Substitutions in a nanobody modelled against a DUF4065 protein

The target is a DUF4065 domain-containing protein from Eubacteriales.

Target sequence: MYDVINLSEYIITKCIKENHLINSMQLQYILYYIQKAFLIEKDKLAFLDDIRVKAWGPAISSVYDRYCGYGTMPIFFSPAKYNVAKEDKQLIDSIIESKRVLTPWDLAEELRRKDKVWKQIYKKGSGLFNKKIPVSLLKTTGGRNIWNIN

Starting nanobody, numbered sequentially rather than by an antibody scheme: QVQLVESGGGLVQAGGSLRLSCAASRRIIRAYAMAWFRQAPGKEREFVAKILPGGSYTTYGDSVKGRFTISRDNAEYLVYLQMDSLKPEDTAVYYCAAVNNIVFDNTEEYYEYWGQGTQVTVSS

Structure prediction before any mutation:
């Protein structure tokens, strides 16, 4: 389990080193996919911070506060290097490499079309905005009523 | 055009082993997550296993974990499913699937390309 800012700095450092910069929105999407992947594939949390529903996508408040100063600009500086555990590195790096090539618009569209949680959010409209996404919903790999809102 | 072709299905006795193969284009192997699904008569299609691009990360459905192994040969553009300790309940048509994304939701709706399937029959 990681401090979410340390994990964010790992992601940013990898992207800077590999000359494939990401912005704050892309970082939020990558963290969303990492948490979901850990729950589905490893049956554990990557980080304890809540992921909330915003109009523009998934958001972790502490990560937003840390990087909001970049606006839509790429994050080009990481003051410290952090490592991930050896057993987690392949999954984390696969997610970073797969998702950083997508624009924030592409990532939002991917969630809208393919992600069970976000499909339901778009069907329900603004009723779920600013709500915490429950861990049980992040673990859901299938099913029709993943939000259980009847 | 993306094409997936399964082979290696057949009849096997309970407790036996079988190896399925899926031939895919070079681009699918290098950039795509690959998976196996199965469908028994009268049932919905069920997730069996997946392997991410690069081939180092794999995951399995609960009913096959510990018995089945997915692997890929990127040089030959092949994906395999090694099925050990087979049970009559493993009898199904097995499908190879691919998506140009890392898919964490193991439902069939996220996969873009499908093979035609290969029959596996496990007799008691």
């Amino acid at each position: 389990m990681y401090d979410v800012i340390n994990l964010s700095e790992y992601i940013i450092t990898k992207c800077i080193k590999e000359n494939h910069l990401i912005n704050s929105m892309q970082l939020q999407y990558i963290l969303y996919y990492i948490q979901k992947a850990f729950l589905i594939e490893k049956d554990k949390l990557a980080f304890l911070d809540d992921i909330r529903v915003k109009a523009w996508g998934p958001a972790i408040s502490s990560v937003y506060d840390r990087y909001c100063g970049y606006g839509t600009m790429p994050i080009f500086f990481s003051p410290a290097k952090y490592n991930v555990a050896k057993e987690d590195k392949q999954l984390i790096d696969s997610i970073i490499e797969s998702k950083r090539v997508l624009t924030p618009w592409d990532l939002a569209e991917e969630l809208r079309r393919k992600d069970k949680v976000w499909k339901q959010i778009y069907k329900k409209g603004s009723g779920l905005f600013n709500k915490k996404i429950p861990v049980s919903l992040l673990k859901t790999t299938g099913g029709r009523n993943i939000w259980n809102i009847n | 055009q993306v094409q997936l072709v399964e082979s290696g299905g057949g009849l096997v006795q309970a407790g036996g082993s079988l190896r399925l193969s899926c031939a895919a284009s070079r681009r699918i192997i290098r950039a795509y997550a690959m998976a196996w699904f199965r469908q028994a008569p009268g049932k919905e299609r069920e997730f069996v296993a997946k392997i991410l691009p690069g081939g180092s990360y794999t995951t399995y459905g609960d009913s096959v974990k510990g018995r089945f192994t997915i692997s890929r040969d990127n040089a030959e553009y092949l994906v395999y499913l090694q099925m050990d300790s087979l049970k009559p309940e493993d009898t199904a048509v097995y499908y190879c699937a691919a998506v140009n994304n890392i898919v964490f939701d193991n439902t069939e709706e996220y996969y873009e390309y499908w093979g035609q399937g290969t029959q596996v029959t496990v007799s008691s």

All structures and binding effects here are computed, and it would take experiments to confirm them.

We begin with Asp105Glu, Tyr110Asp and Glu112Asp in the binder's CDR3 loop. The starting design cannot be placed reliably on the target, so its contacts are unknown. With these substitutions, the binder is predicted to bind more tightly, and this variant becomes the working design. Glu105 rests against target Thr141, Asp110 grazes target Lys116, and Asp112 has no steady partner. An acid near a lysine may help, although no substitution is tested alone.

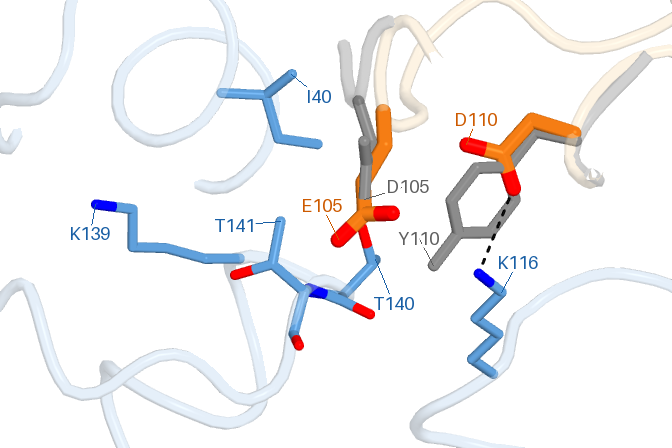
Asp105Glu and Tyr110Asp near target Lys116 and Thr141, with the old binder laid onto the new pose, old side chains gray, new ones orange and target residues blue. Dashes in these pictures mark polar contacts in a single prediction; the text counts only contacts that most of the models share.

Next come Lys50Met, Pro53Tyr, Ser56Gly and Tyr57Phe in CDR2. Lys50 forms a salt bridge with target Glu41, Pro53 and Ser56 brush the target helix around Ser94, and Tyr57 lies against target Glu41, Gln90 and Leu91. Following these changes, the modelled complex shows greatly impaired binding and has no dependable arrangement. Losing the lysine's charge is one plausible cause.

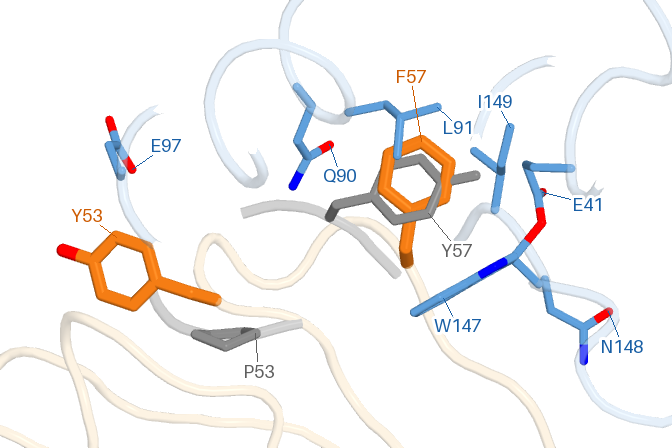
Tyr57Phe and Pro53Tyr, with target Glu41, Gln90, Leu91 and Glu97.

Now consider Ser56Gly, Ile102Leu and Val103Asn. Ser56 lightly touches target Gln90 and Ser94, Ile102 sits against target Ile95, Ser98 and Lys99, and Val103 covers target Tyr33, Lys36 and Ala37. Should the binder carry these substitutions, its predicted affinity holds roughly steady, and the working design stays. Leu102 makes only slight contact and Asn103 none that lasts. Meanwhile, the backbones of Gly56 and Tyr57 hydrogen-bond to the target helix, and Phe104 meets target Ile40, so gains may offset losses.

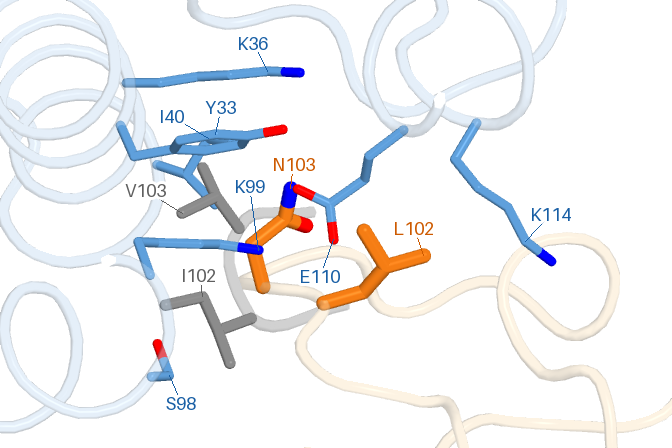
Ile102Leu and Val103Asn, with target Tyr33, Lys36, Ser98 and Lys99.

Another variant combines Asn100Leu, Val103Asn, Asn106Ser and Asp110Tyr. The Asn100 backbone hydrogen-bonds to target Lys114, Val103 packs as before, and Asn106 and Asp110 skim target Glu41 and Lys116, respectively. The variant is computed to bind far less strongly than the working design, with no reliable placement. Since Val103Asn is tolerated in the previous combination, suspicion falls more on its companions.

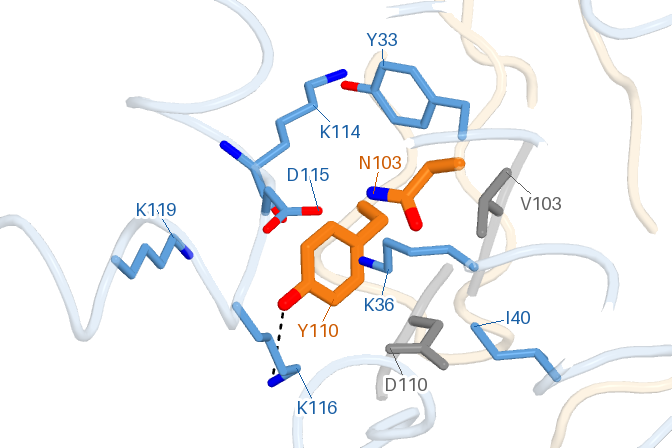
Val103Asn and Asp110Tyr, with target Tyr33, Lys36 and Lys116.

Tyr57Asn, Asn100Tyr and Glu105His replace the ring lying on target Glu41, Gln90 and Leu91, the residue bonded to target Lys114, and the acid beside target Thr141. Engineered into the working design, they greatly loosen predicted binding, and the binder's position becomes uncertain. Asparagine probably cannot cover the surface that a tyrosine ring does, though either other change could also be responsible.

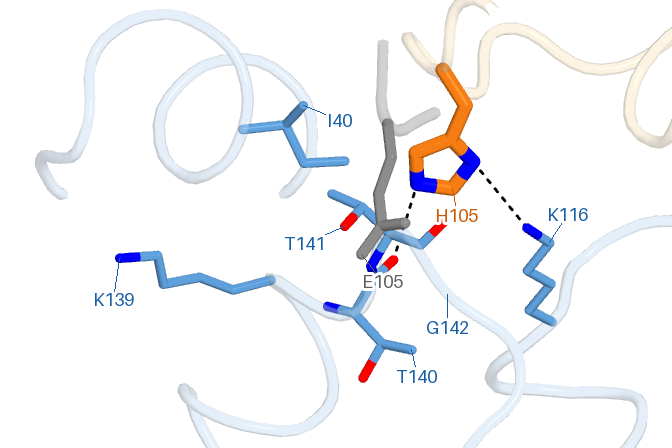
Glu105His, with target Ile40, Lys116 and Thr141.

Gly55Ala adds a methyl group at a CDR2 position with no steady target contact. With it, the binder appears in the model to bind more tightly, and the substitution is carried forward. Ala55 packs against target Asp93 and Ser94, and its backbone hydrogen-bonds to target Gln90, Ser94 and Glu97. The backbones of binder Ser56 and Tyr57 also gain bonds to Ser94. Alanine is less flexible than glycine, so it may hold this turn against the helix while adding little bulk.

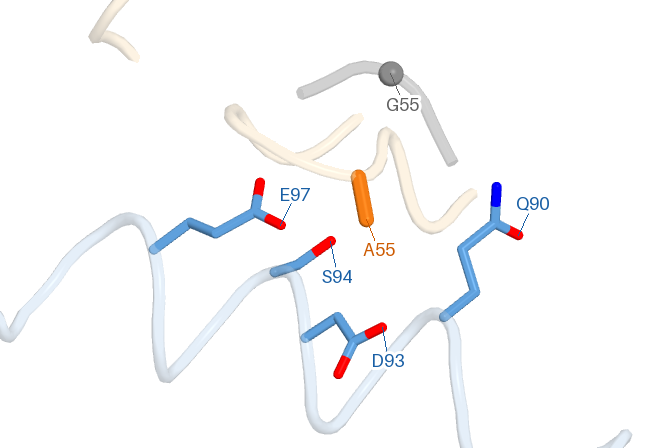
Gly55Ala beside target Gln90, Asp93, Ser94 and Glu97, with the old binder laid onto the new pose.

Asn100Glu, Asn101Glu, Ile102Gln and Glu109Gln all face target lysines: Asn100 bonds to Lys114, Asn101 bonds to Lys99, Ile102 lies along Lys99 and its neighbours, and Glu109 pairs with Lys116. Following these substitutions, the complex shows severely impaired binding in the prediction, and no trustworthy structure emerges. Nearby lysines do not guarantee that added acids help, and the loss of hydrophobic packing or an existing salt bridge may outweigh any attraction.

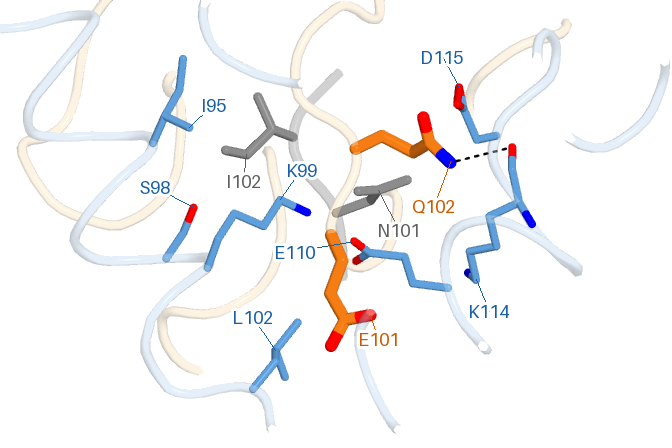
Ile102Gln and Asn101Glu, with target Ile95, Ser98, Lys99 and Lys114.

Take Ala55Val, Asn101Ala and Glu109Tyr. Ala55 sits against target Asp93 and Ser94, while Asn101 and Glu109 make polar contacts with target Lys99 and Lys116. Should the binder carry this set, its affinity is expected to fall sharply. Its contacts cannot be assigned with confidence. Branched valine may crowd the turn, but the removal of the polar side chains could explain the result equally well.

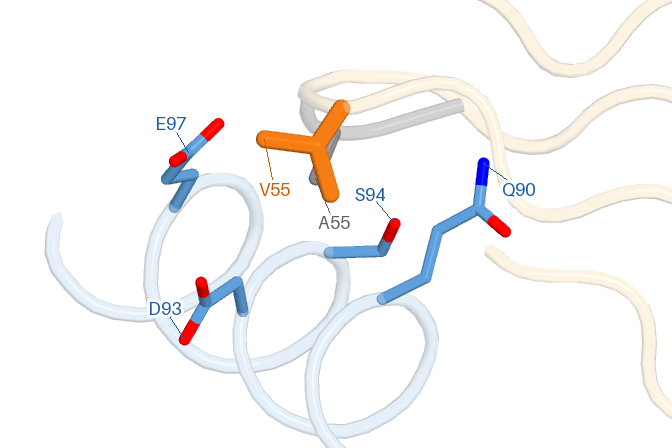
Ala55Val, with target Gln90, Asp93, Ser94 and Glu97.

The next variant carries Ala31Arg, Ser56Gly, Phe104Leu and Glu108Arg. Ala31 and Glu108 have no steady partners, the Ser56 backbone bonds to target Gln90 and Ser94, and Phe104 covers target Tyr33, Lys36, Ala37 and Ile40. The variant is predicted to bind more strongly than the working design and replaces it. Gly56 keeps the backbone bonds, but Leu104 only grazes target Ile40 and Glu41, and neither arginine finds a lasting contact. Ala55 loses its bond to target Ser94, and Asp110 loses a salt bridge to target Lys116. These contacts do not explain the gain.

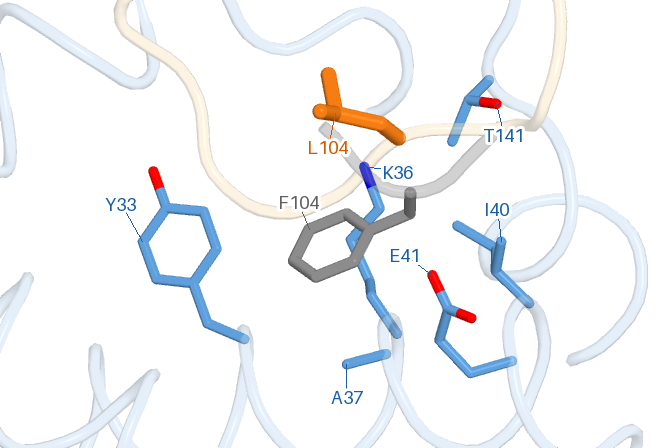
Phe104Leu, with target Tyr33, Lys36, Ala37, Ile40 and Glu41.

We turn to Ala33Thr, Thr58Pro and Ile102Leu. Ala33, in CDR1, makes no steady contact, Thr58 brushes target Gln90, and Ile102 rests on target Ile95, Ser98 and Lys99. Built into the working design, these substitutions tighten computed binding and are kept. Their own contacts are much as before, but binder Pro53 and Asn101 gain contacts with target Ser98, and Thr59 packs against target Glu41. Val103 leaves target Lys36, and Glu105 loses a hydrogen bond to target Thr141. The benefit may be indirect, perhaps through a reseating of the loops.

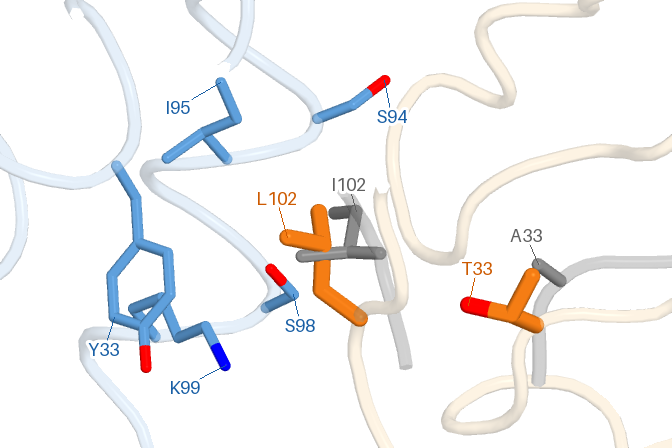
Ile102Leu and Ala33Thr, with target Tyr33, Ile95, Ser98 and Lys99.

Leu102Met, Leu104Ile and Glu105Met return us to CDR3. Leu102 lies on target Ile95, Ser98 and Lys99, Leu104 now sits on target Lys36, Ala37 and Ile40, and Glu105 touches target Thr141 and forms a salt bridge with Lys36. With these changes, the binder is predicted to bind far less tightly. The packing persists and even extends to target Tyr33, but Met105 cannot pair with Lys36, and Asp110 loses the bridge to target Lys116 that it has regained in the working design. Extra hydrophobic contact seems a poor exchange for these charge pairs.

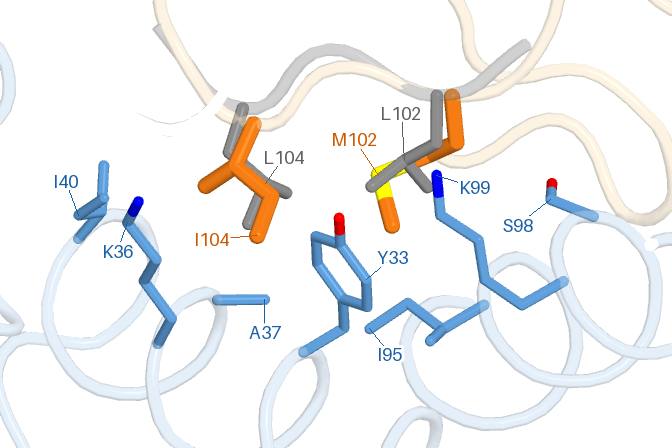
Leu104Ile and Leu102Met, with target Tyr33, Lys36, Ile40 and Ile95.

Pro53Leu alters a CDR2 residue resting on target Ser98. Following this substitution, the modelled complex shows impaired binding. Leu53 still meets Ser98, but binder Asn101 exchanges that serine for target Glu110, and Glu105 switches from target Lys36 to Lys116. Binder Arg30 gains a salt bridge to target Glu97, apparently too little to compensate. Proline's rigid ring may help set how both loops sit.

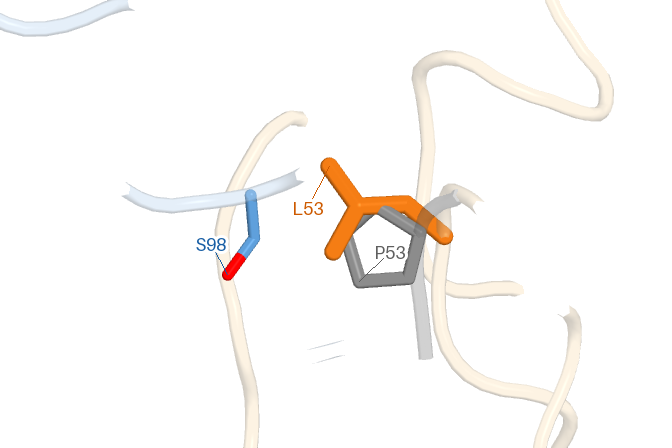
Pro53Leu beside target Ser98.

Consider Tyr57Ile, Thr59Gly and Asn100Arg. Tyr57 spans target Glu41, Gln90 and Leu91, Thr59 hydrogen-bonds to Glu41, and the Asn100 backbone bonds to target Lys114. Should the binder carry all three, its predicted affinity drops steeply, leaving no clear binding geometry. Stripping contacts from around Glu41 may be costly, as may putting an arginine near a lysine.

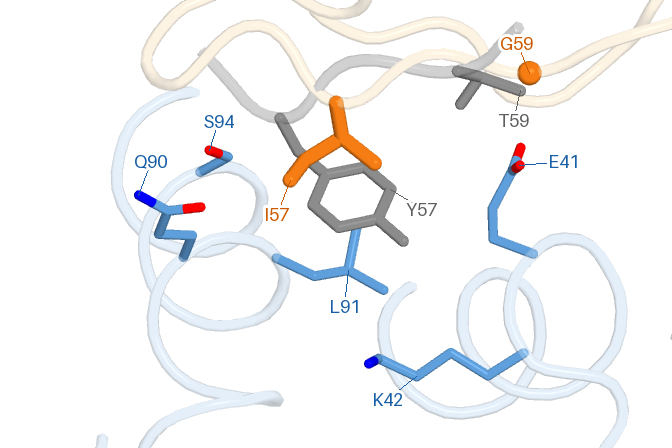
Tyr57Ile and Thr59Gly, with target Glu41, Gln90, Leu91 and Ser94.

Pro53Ile, Ala55Ser, Tyr57Arg and Thr59Ile change much of the CDR2 face. Pro53 and Ala55 line the target helix bearing Ser94 and Ser98, while Tyr57 and Thr59 meet target Glu41. This variant is expected to bind much less strongly than the working design, and it cannot be positioned reliably. The cause is not isolated, though once again a set that removes Tyr57 fares badly.

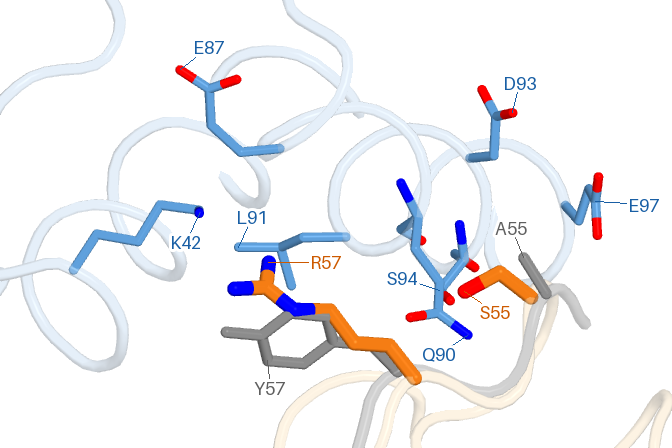
Tyr57Arg and Ala55Ser near target Gln90, Leu91, Asp93 and Ser94, with the variant laid onto the earlier design's pose.

Lys50Asp reverses the charge of the binder residue paired with target Glu41. Introduced into the working design, it greatly loosens predicted binding. Asp50 has no steady contact, Pro53 and Asn101 both leave target Ser98, and Asn101 bonds to target Glu110 instead. A short acid cannot replace the salt bridge and may repel Glu41. Together with the earlier variant containing Lys50Met, this suggests that the positive charge matters.

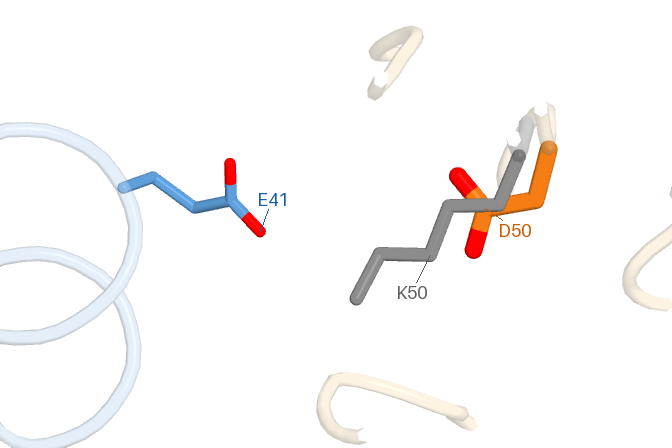
Lys50Asp, with target Glu41.

Asn101His replaces a side chain that hydrogen-bonds to target Lys99 and the backbone of target Ser98. With histidine here, the binder is computed to bind about as tightly, and the working design keeps asparagine. His101 lies against target Glu110 and Lys114, so new packing may make up for the lost bonds.

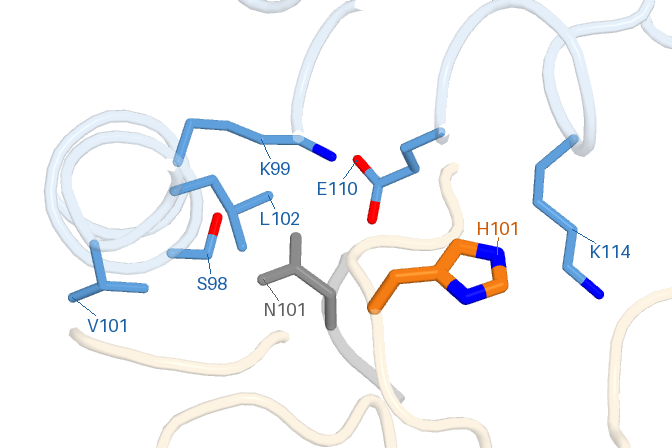
Asn101His, with target Ser98, Lys99, Glu110 and Lys114.

Now take Pro53Val, Gly54Met and Thr107Glu. Pro53 rests on target Ser98, Gly54 skims target Glu97, and Thr107 sits against target Gly142. Following these substitutions, the complex shows greatly impaired binding in the model. Val53 retains Ser98 and Met54 packs against Glu97, but Glu107 only brushes target Lys116 and Thr141. Binder Asn101 loses Ser98, and Leu104 loses target Ile40. As with Pro53Leu, altering the CDR2 turn may unsettle CDR3, although Thr107Glu could do so directly.

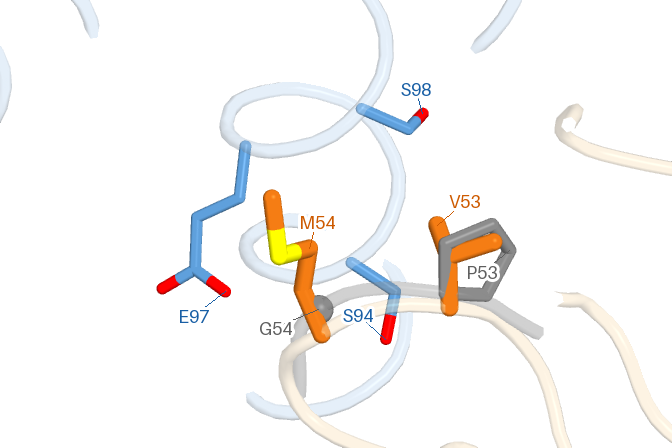
Pro53Val and Gly54Met, with target Ser94, Glu97 and Ser98.

The best design overall carries Ala31Arg, Ala33Thr, Gly55Ala, Ser56Gly, Thr58Pro, Ile102Leu, Phe104Leu, Asp105Glu, Glu108Arg, Tyr110Asp and Glu112Asp. It is predicted to bind far better than the starting nanobody, with a confidently modelled interface.

Final sequence: QVQLVESGGGLVQAGGSLRLSCAASRRIIRRYTMAWFRQAPGKEREFVAKILPGAGYPTYGDSVKGRFTISRDNAEYLVYLQMDSLKPEDTAVYYCAAVNNLVLENTREDYDYWGQGTQVTVSS

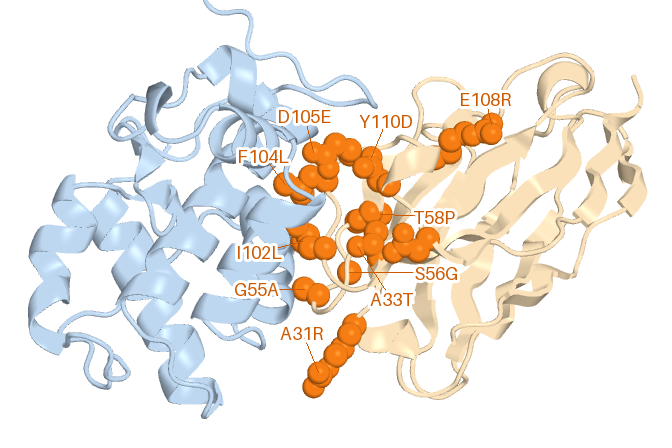
The final complex, with the target pale blue, the binder pale orange and side chains that differ from the start as orange spheres.

For this target, the predictions favor a CDR2 whose backbone lies close along the helix from Gln90 to Ser98, with rigid Pro53 and small residues at 55 and 56. Around target Glu41, they favor positively charged Lys50, aromatic Tyr57 and hydrogen-bonding Thr59. The evidence is cleanest for Lys50, Pro53 and Ala55, each examined by a single substitution.

In CDR3, the predictions favor hydrophobic side chains at 102 and 104, against target Ile95 and Ile40, and acids at 105 and 110, facing target Lys36 and Lys116. Binder Asn100, Asn101 and Thr107 add contacts with target Lys114, Ser98 and Gly142, respectively, and histidine is tolerated at 101. The predictions disfavor an acid at 50 and leucine at 53. Less certainly, because the changes come in groups, they also argue against adding bulk at 54 or 55, replacing Tyr57 or Asn100, and trading salt bridges for hydrophobic contact.